Interviewer: The binder covers a helix, some loops and a stretch of strands on an endonuclease/exonuclease/phosphatase domain-containing protein from Legionellales. It is a nanobody, numbered sequentially along the chain.

The target is: MQQDKRSISLITYNIHKGFGVGAIRFLLPKMRDAITSLNPDFVFLQEVQGEHIKRQKRINAWPASPQSEYIAENIWPHYVYAKNAVYQSGHHGNAILSKYAFERFENINLTHIRRASRGILHAQLKLDNVTIHLLCVHLGLFKAERNVQCNTLMQRIKDVVPQDEPLLMAGDFNDWRTIISKPLADYLNIEEAFVSIEGQHARSFPAIRPSLCIDRVYFRGMKVQEVACLQGKPWRMLSDHLPLYARFELK

The starting binder is: QVQLVESGGGLVQAGGSLRLSCAASGFTPGALQVYWYRQAPGKEREWVAAIDPYGGHTRYADSVKGRFTISRDNAKNTVYLQMNSLKPEDTAVYYCNVLLEENPNWYESYWGQGTQVTVSA

Structure prediction before any mutation:
């Protein structure tokens, strides 16, 4: 008698340090409520504030804990946070929240501009005796910087992610010209979830009037079942990015 | 070498109490998130409680909230799980878990071998 195959769901969300468009309103509590209502297995976050001493004093709704811990609460028992941008008043970076315990993680900090977090947060966990790689990615805005970062990302996957181990890689690639998807497919057998299901990349930015396809969900060694770019309320009223949702079947 | 050793399990009647210990060697657990998990026969391993670094925020699964208390004693490199008002459904092997920085920006997970808790009706 065969068991049903495990379903795995994720979102990727650039949360803009908990602020809305233009960093005017602090909306982190509403972002947490919206993320919690989706209840995915994994939450891949970019622009996560770990600490900000000045904002903590000025903003009443600022949590006492790091933003990753605040969002995770009792829903995602496990979280990892990697600071990529470090300054006097604090730090921010990438995070992964998980319903399952991590086996290990490593952060590759790609930041070239002191206050602009860029990096690869690479975590591994085991489900049903299968090692699964989770890569939360945030790449730079400028083409020359992004080319170097893309090469670093691809080389790491080639060197440290076995072909027979499933991979989920999601985040803010800033790749509005969609140039990274073909090399990922051709050289690493990595496909994009929205292209696989809908035939095109998701338009995730800006949230109010989406036109750019800069957030992505890449995968290998799994079967994509469902994708959604989460538009409308409340998402349009929160971060300047829309989150991307995907669900997979573990082979 | 890094090790976690659970102790304090045993047989107890429903409504009773036990205190589990997770003794750490080869590292200092006060700087880490420490987790308690349990696994009943025929069930998946489930999260029970967590304590954040430096005696920080504590978190609990709904099934144990108000009955279990996680704590640490940094002088003894030990994390505790105080279990009160025990029920037969709390019967399981209890494990502690940490995610430890082995090298800069590199973290590894460690598990103890577990301690059996049996709650009789």
């Amino acid at each position: 008698m065969q068991q049903d195959k495990r379903s795995i769901s994720l979102i990727t969300y650039n949360i803009h340090k908990g602020f809305g468009v233009g960093a005017i309103r602090f909306l982190l509590p509403k972002m947490r409520d919206a993320i919690t209502s989706l209840n995915p297995d994994f939450v891949f976050l970019q622009e996560v504030q770990g600490e900000h001493i000045k904002r903590q004093k000025r903003i009443n709704a600022w949590p006492a804990s790091p933003q990753s811990e605040y969002i995770a609460e009792n829903i995602w028992p496990h979280y990892v946070y990697a600071k990529n941008a470090v300054y006097q008043s604090g730090h921010h970076g990438n995070a992964i929240l998980s319903k399952y315990a991590f086996e290990r993680f490593e952060n590759i900090n790609l930041t070239h501009i002191r206050r602009a977090s860029r990096g690869i947060l690479h975590a591994q966990l085991k489900l049903d005796n299968v090692t699964i790689h989770l890569l939360c990615v945030h790449l730079g805005l400028f083409k020359a910087e992004r080319n170097v970062q893309c090469n670093t990302l691809m080389q790491r996957i080639k060197d440290v992610v076995p072909q027979d181990e499933p991979l989920l890689m999601a985040g803010d690639f800033n790749d509005w010209r969609t140039i990274i998807s073909k090399p990922l497919a051709d050289y690493l057998n990595i496909e994009e979830a929205f292209v696989s299901i809908e035939g095109q990349h998701a338009r995730s930015f800006p949230a109010i009037r989406p036109s750019l396809c800069i957030d992505r969900v890449y995968f290998r060694g799994m079967k994509v079942q469902e994708v959604a770019c989460l538009q409308g309320k409340p998402w349009r009223m929160l971060s300047d990015h829309l989150p991307l949702y995907a669900r997979f079947e573990l082979k | 070498q890094v090790q976690l050793v659970e102790s304090g399990g045993g047989l107890v009647q429903a409504g009773g109490s036990l205190r589990l210990s997770c003794a750490a060697s080869g590292f200092t657990p006060g700087a880490l998130q420490v987790y308690w998990y349990r696994q009943a026969p025929g069930k998946e391993r489930e999260w029970v409680a967590a304590i954040d670094p430096y005696g920080g925020h504590t978190r609990y699964a709904d099934s144990v909230k108000g009955r279990f208390t996680i704590s640490r004693d940094n002088a003894k490199n030990t994390v505790y799980l105080q279990m009160n008002s025990l029920k037969p459904e709390d019967t399981a092997v209890y494990y502690c878990n940490v995610l430890l920085e082995e090298n800069p920006n590199w973290y590894e997970s460690y598990w103890g071998q577990g301690t059996q808790v049996t709650v009789s009706a």

How do they meet?

Designer: The binder's CDR3 pairs backbone to backbone with the target strand from E103 to N107, while CDR1, CDR2 and the framework cover the target's E69 and P77 to Y79. All structures and outcomes here are computed, not measured.

Interviewer: The first candidate is Q33H/L99P/Y107E. Binder Q33 touches target Y79, while L99 and Y107 lie against target F105. Is it predicted to bind more strongly?

Designer: No, far more weakly, with no reliable placement. Proline constrains the backbone and glutamate puts charge beside a phenyl ring, so either could spoil the contact with F105.

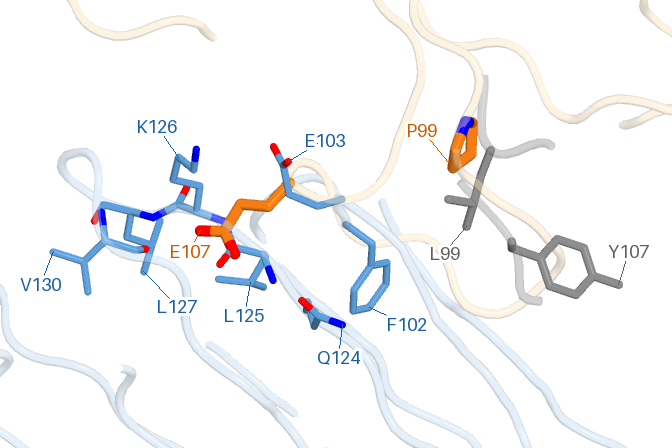
L99P and Y107E overlaid on the earlier pose near target F102 and E103, with old side chains gray, new ones orange and target residues blue. These views use one predicted model apiece and draw its polar contacts as dashes; the text counts only contacts that most of the models share.

Interviewer: Next is Q33H/N103R/N105D. Binder Q33 touches target Y79, N103 has no lasting contact, and N105 bonds to target N107 through the backbone. Does modelled binding improve?

Designer: Yes, and this becomes the best design so far. H33 keeps Y79, R103 stays free, and D105 keeps the bond while settling against N107. Binder H57 also reaches target E69. A closer fit may explain it, but no swap is isolated.

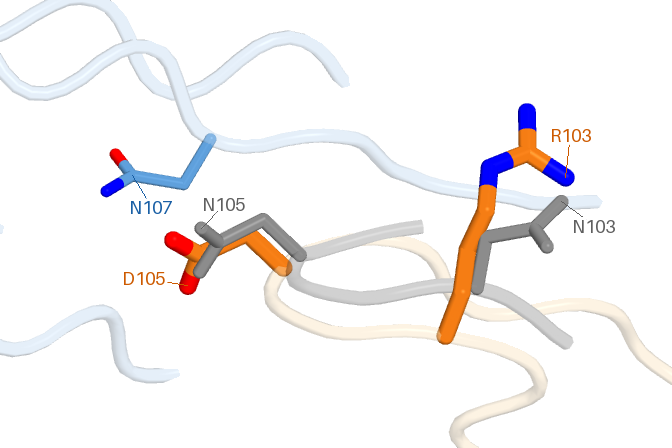
N105D and N103R, with target N107.

Interviewer: In Y35V/D52L/N97L/D105G, the old residues touch the target's H78, E69 and Y79, H78 and A101 faintly, and N107, respectively. Harmful or helpful in the predictions?

Designer: Very harmful, leaving no dependable pose. Valine may fall short of H78, and glycine may loosen the strand pairing.

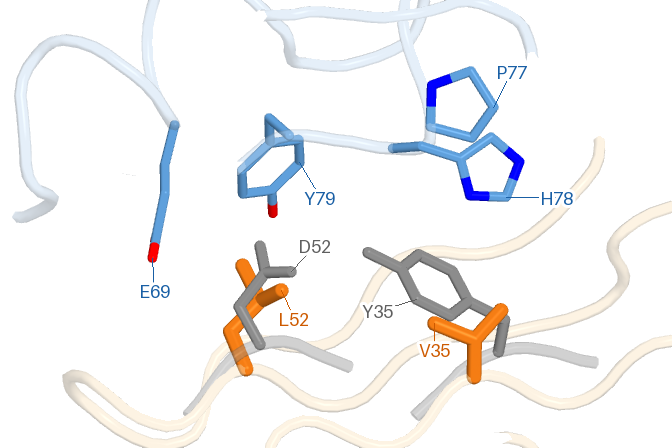
D52L and Y35V, with target E69, H78 and Y79.

Interviewer: Take R59I/S109Y. Binder R59 hydrogen-bonds to the target backbone at E73, W76 and P77, and S109 at F102 and E103. Is predicted binding better or worse?

Designer: Far worse, and the placement is uncertain. Isoleucine's side chain cannot donate hydrogen bonds, and tyrosine may crowd the paired strands.

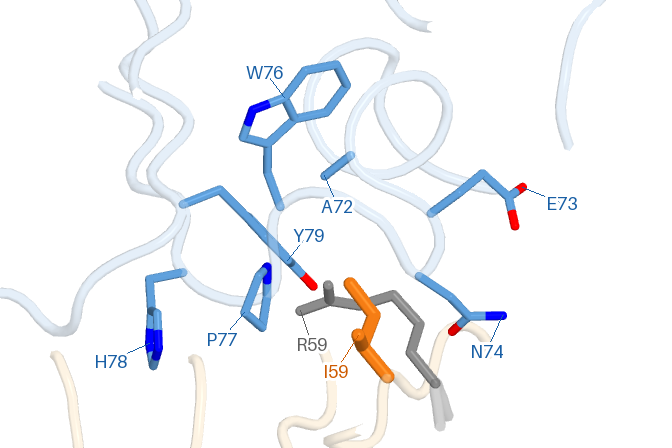
R59I, with target E73, W76 and P77.

Interviewer: L99V/Y107E/S109M changes binder residues that touch target F105, and at 109, F102 and E103. Is this a stronger binder in the model?

Designer: No, far weaker, without a settled pose. Losing Y107's ring from F105 is one suspect, and the added bulk at 109 is another.

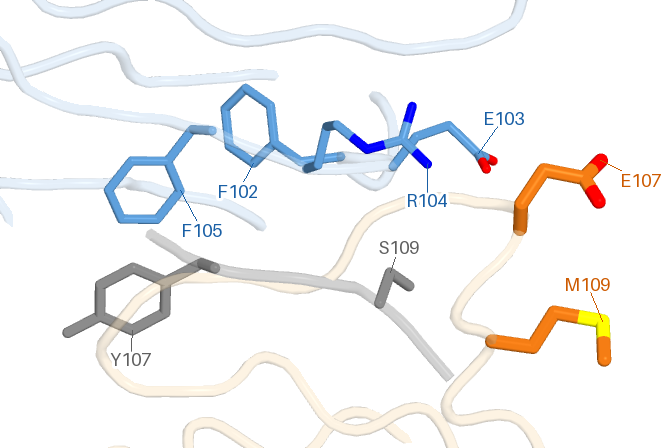
Y107E and S109M overlaid on the earlier pose, with target F102 to F105.

Interviewer: In Y35W/H57R/R59I/L99V, the old residues meet the target's H78, S65 and E69, the backbone around W76, and F105, respectively. Is it expected to stick better?

Designer: No, much worse. W35 bonds to the target's P77 backbone, R57 forms a salt bridge with E69, and V99 retains F105. But I59 merely rests on target N74, and the lost arginine bonds plausibly outweigh the gains.

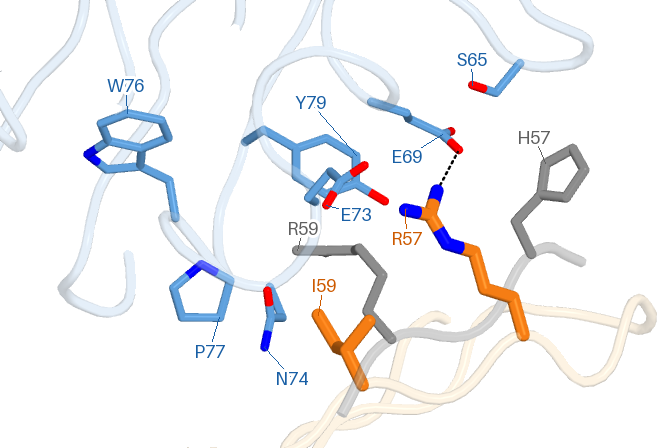
R59I and H57R, with target E69, E73, W76 and P77.

Interviewer: What about H33S/D52E/Y107M/S109L? Binder H33 and D52 touch target Y79, D52 also E69, and the other two pair with the target strand. Does that harm or help the predicted complex?

Designer: It harms it greatly, and no clear pose emerges. Again 107 loses its ring and 109 grows, while E52 keeps a negative charge that may repel E69.

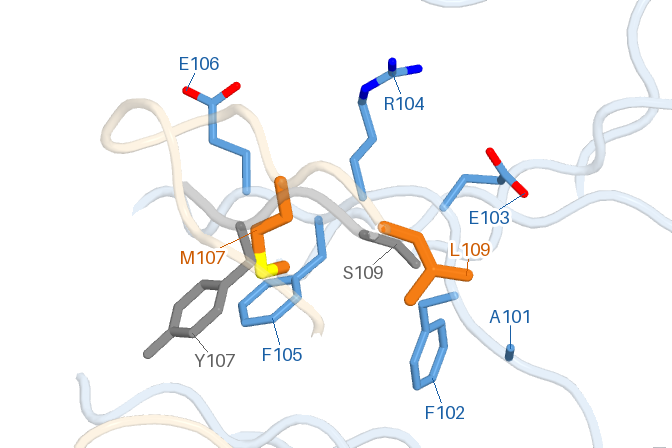
Y107M and S109L overlaid on the earlier pose, with target F102 to F105.

Interviewer: H33F/Y35R/Y54M replaces residues lying against the target's Y79, H78 and P66, in that order. Would computed binding be better or worse?

Designer: Far worse, with no trustworthy placement. Arginine may be a poor substitute for a ring against H78, though the other swaps could contribute.

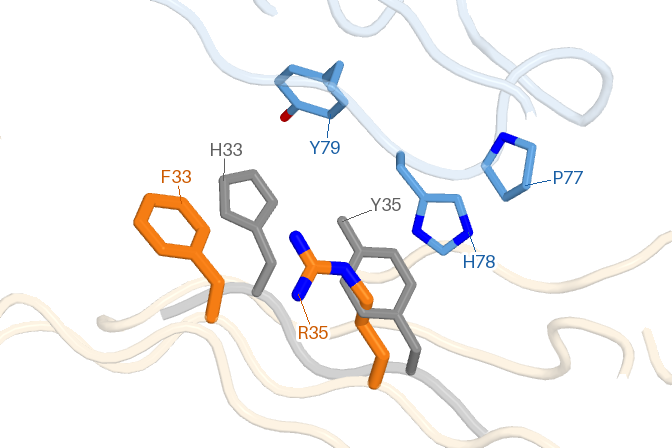
Y35R and H33F, with target P77, H78 and Y79.

Interviewer: R59G/D105N changes the binder arginine that bonds to the target backbone and the aspartate paired with target N107. Is it predicted to be stronger?

Designer: No, far weaker. N105 keeps the N107 contacts, but G59 only grazes target N74. Losing the arginine's bonds is the likelier cause.

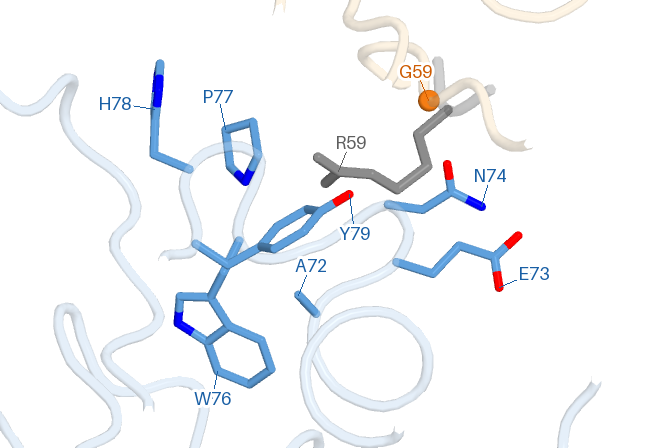
R59G, with target E73, N74, W76 and P77.

Interviewer: Consider H57N/D105A. Binder H57 touches target S65 and E69, and D105 pairs with target N107. Does modelled binding improve?

Designer: No, it worsens. A105 keeps N107, while N57 touches only E69. Binder D52 and R59 gain bonds to target Y79, but H33 leaves that ring and R59 releases the target's E73 and W76 backbone. That rearrangement may be the cost.

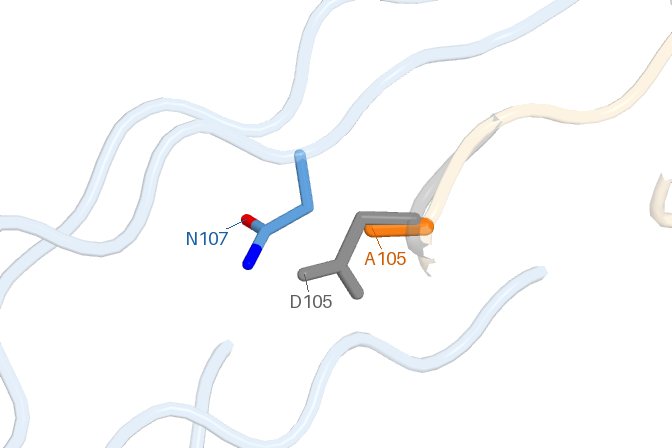
D105A, with target N107.

Interviewer: Now D52V/W106S/Y107R/E108D. Binder D52 sits by target E69 and Y79, W106 covers target R104 and E106, Y107 meets F105, and E108 forms a salt bridge with R104. Harmful or helpful, as computed?

Designer: Strongly harmful, with no convincing pose. Removing neighbouring aromatic rings probably strips much of CDR3's grip on the strand.

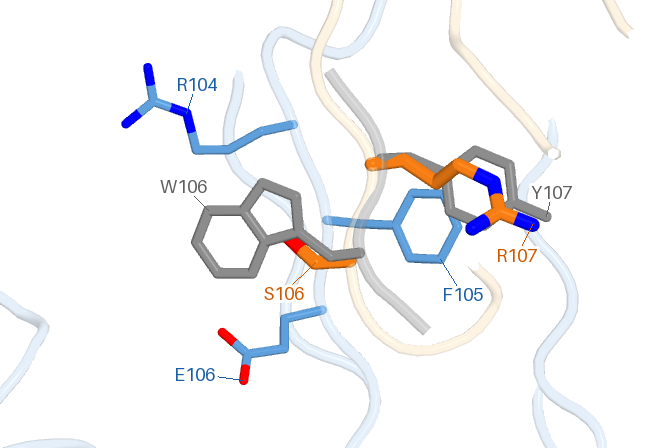
Y107R and W106S, with target R104, F105 and E106.

Interviewer: Y54H/E108K alters the binder's contact with target P66 and its salt bridge to target R104. Is predicted binding better or worse?

Designer: Neither, it is similar, so the swaps are not kept. H54 has no lasting contact, and K108 only brushes target E103 and R104. Both original contacts seem dispensable.

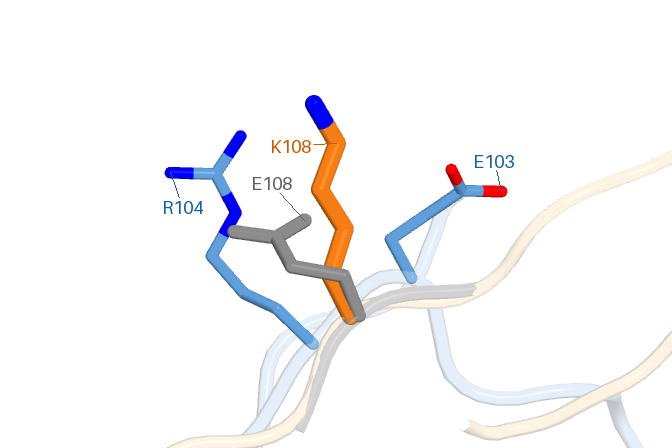
E108K, with target E103 and R104.

Interviewer: In H57S/S109A, binder H57 starts against target S65 and E69, and S109 bonds to target F102 and E103. Is it stronger in the model?

Designer: No, about equivalent, and it is not carried forward. S57 hydrogen-bonds to E69. A109 loses the F102 bond but keeps the backbone pairing with E103, suggesting that smallness matters more than the hydroxyl.

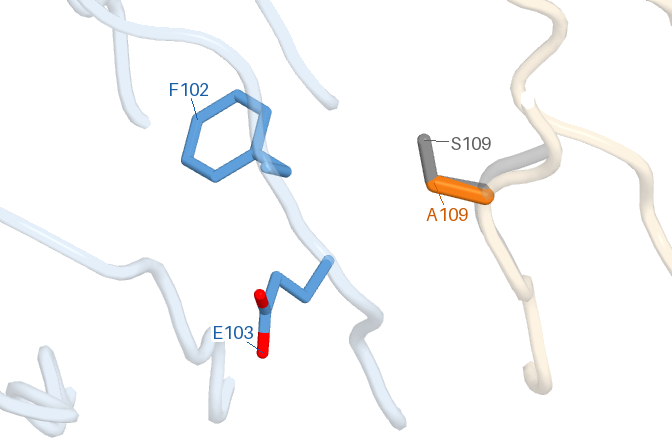
S109A, with target F102 and E103.

Interviewer: Next comes D52V/H57R/W106Y/S109A. Binder D52 and H57 both touch target E69, W106 covers target R104 and E106, and S109 bonds to F102 and E103. Is it expected to stick better?

Designer: Yes, making it the best design so far. R57 forms a salt bridge with E69, while V52 removes a like charge and scarcely contacts the target. Y106 keeps E106 and A109 keeps E103. Binder W111 gains target A101, though R59 loses its W76 bond. Better charge matching is a plausible reason, but V52 and R57 each also appear in much weaker candidates.

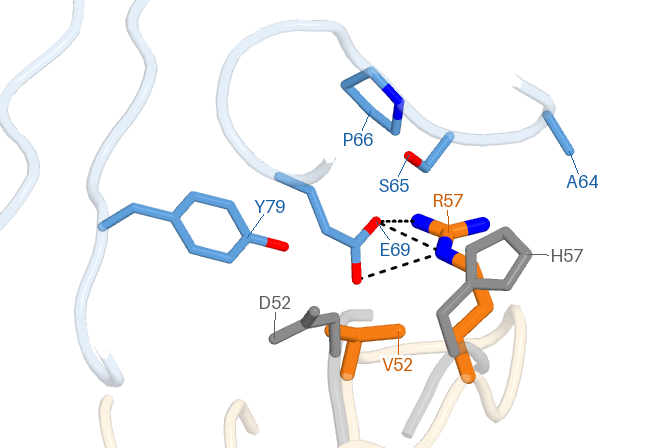
H57R and D52V, with target S65, E69 and Y79.

Interviewer: P53W/E102M changes binder residues with no lasting target contact. Harmful or helpful in the predictions?

Designer: Helpful, so both swaps are kept. Neither new residue holds the target either. Binder R59 regains the W76 bond, D62 bonds to target N74, and E108 loses its salt bridge. The contacts don't clearly explain the gain, which may be indirect.

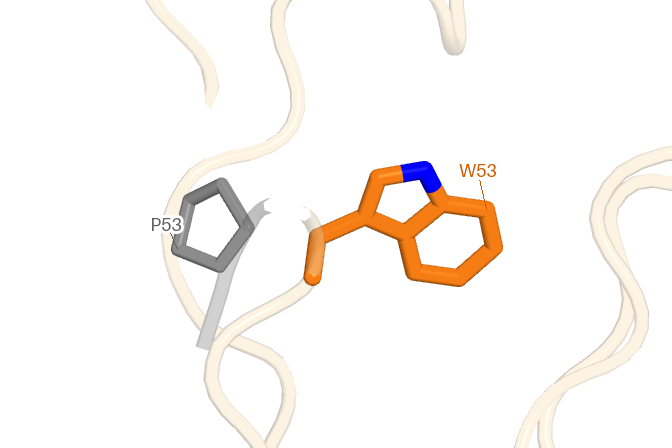
P53W, with no target residue close enough to draw.

Interviewer: In A31I/L99M, binder A31 has no regular contact and L99 lies against target F105. Would computed binding be better or worse?

Designer: Better, and both carry forward. M99 reaches target F102 as well as F105, and binder L32 now meets F105, although I31 makes no lasting contact. Flexible methionine may fill this hydrophobic patch more fully.

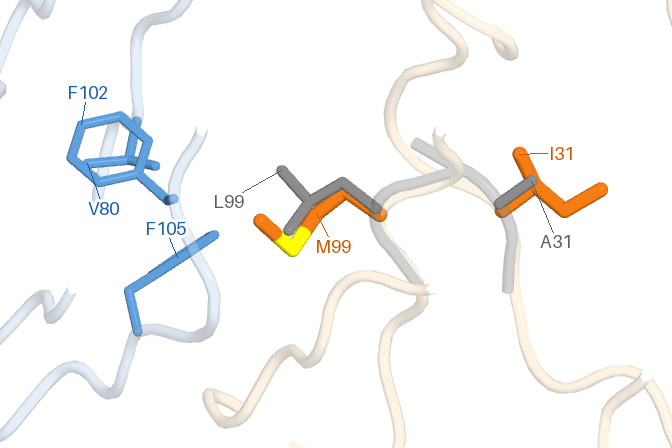
L99M and A31I, with target V80, F102 and F105.

Interviewer: Which design is best overall?

Designer: That last one, predicted to bind far better than the start, with a confidently modelled interface. It carries A31I/Q33H/D52V/P53W/H57R/L99M/E102M/N103R/N105D/W106Y/S109A.

Its sequence is: QVQLVESGGGLVQAGGSLRLSCAASGFTPGILHVYWYRQAPGKEREWVAAIVWYGGRTRYADSVKGRFTISRDNAKNTVYLQMNSLKPEDTAVYYCNVMLEMRPDYYEAYWGQGTQVTVSA

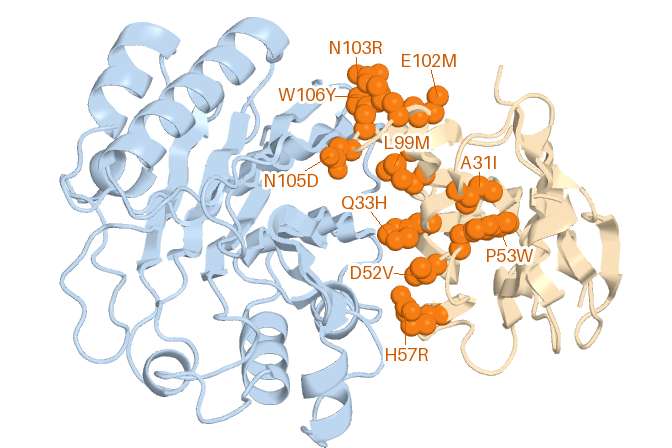
The final complex, with the target pale blue, the binder pale orange and changed side chains as orange spheres.

Interviewer: What does this target want from a binder?

Designer: The predictions favor a CDR3 paired with the target strand through binder positions 105, 107 and 109, with an aromatic residue at 106, tyrosine at 107, and serine or alanine at 109. Target F102 and F105 suit hydrophobic cover, such as methionine at 99. The predictions also favor binder Y35 against target H78, R59 bonding to the target backbone, and arginine at 57 with a neutral 52 facing target E69.

They disfavor replacing Y35, R59 or Y107, bulk at 109, and proline or valine at 99. Since every candidate combines swaps, these preferences are inferred from patterns across candidates.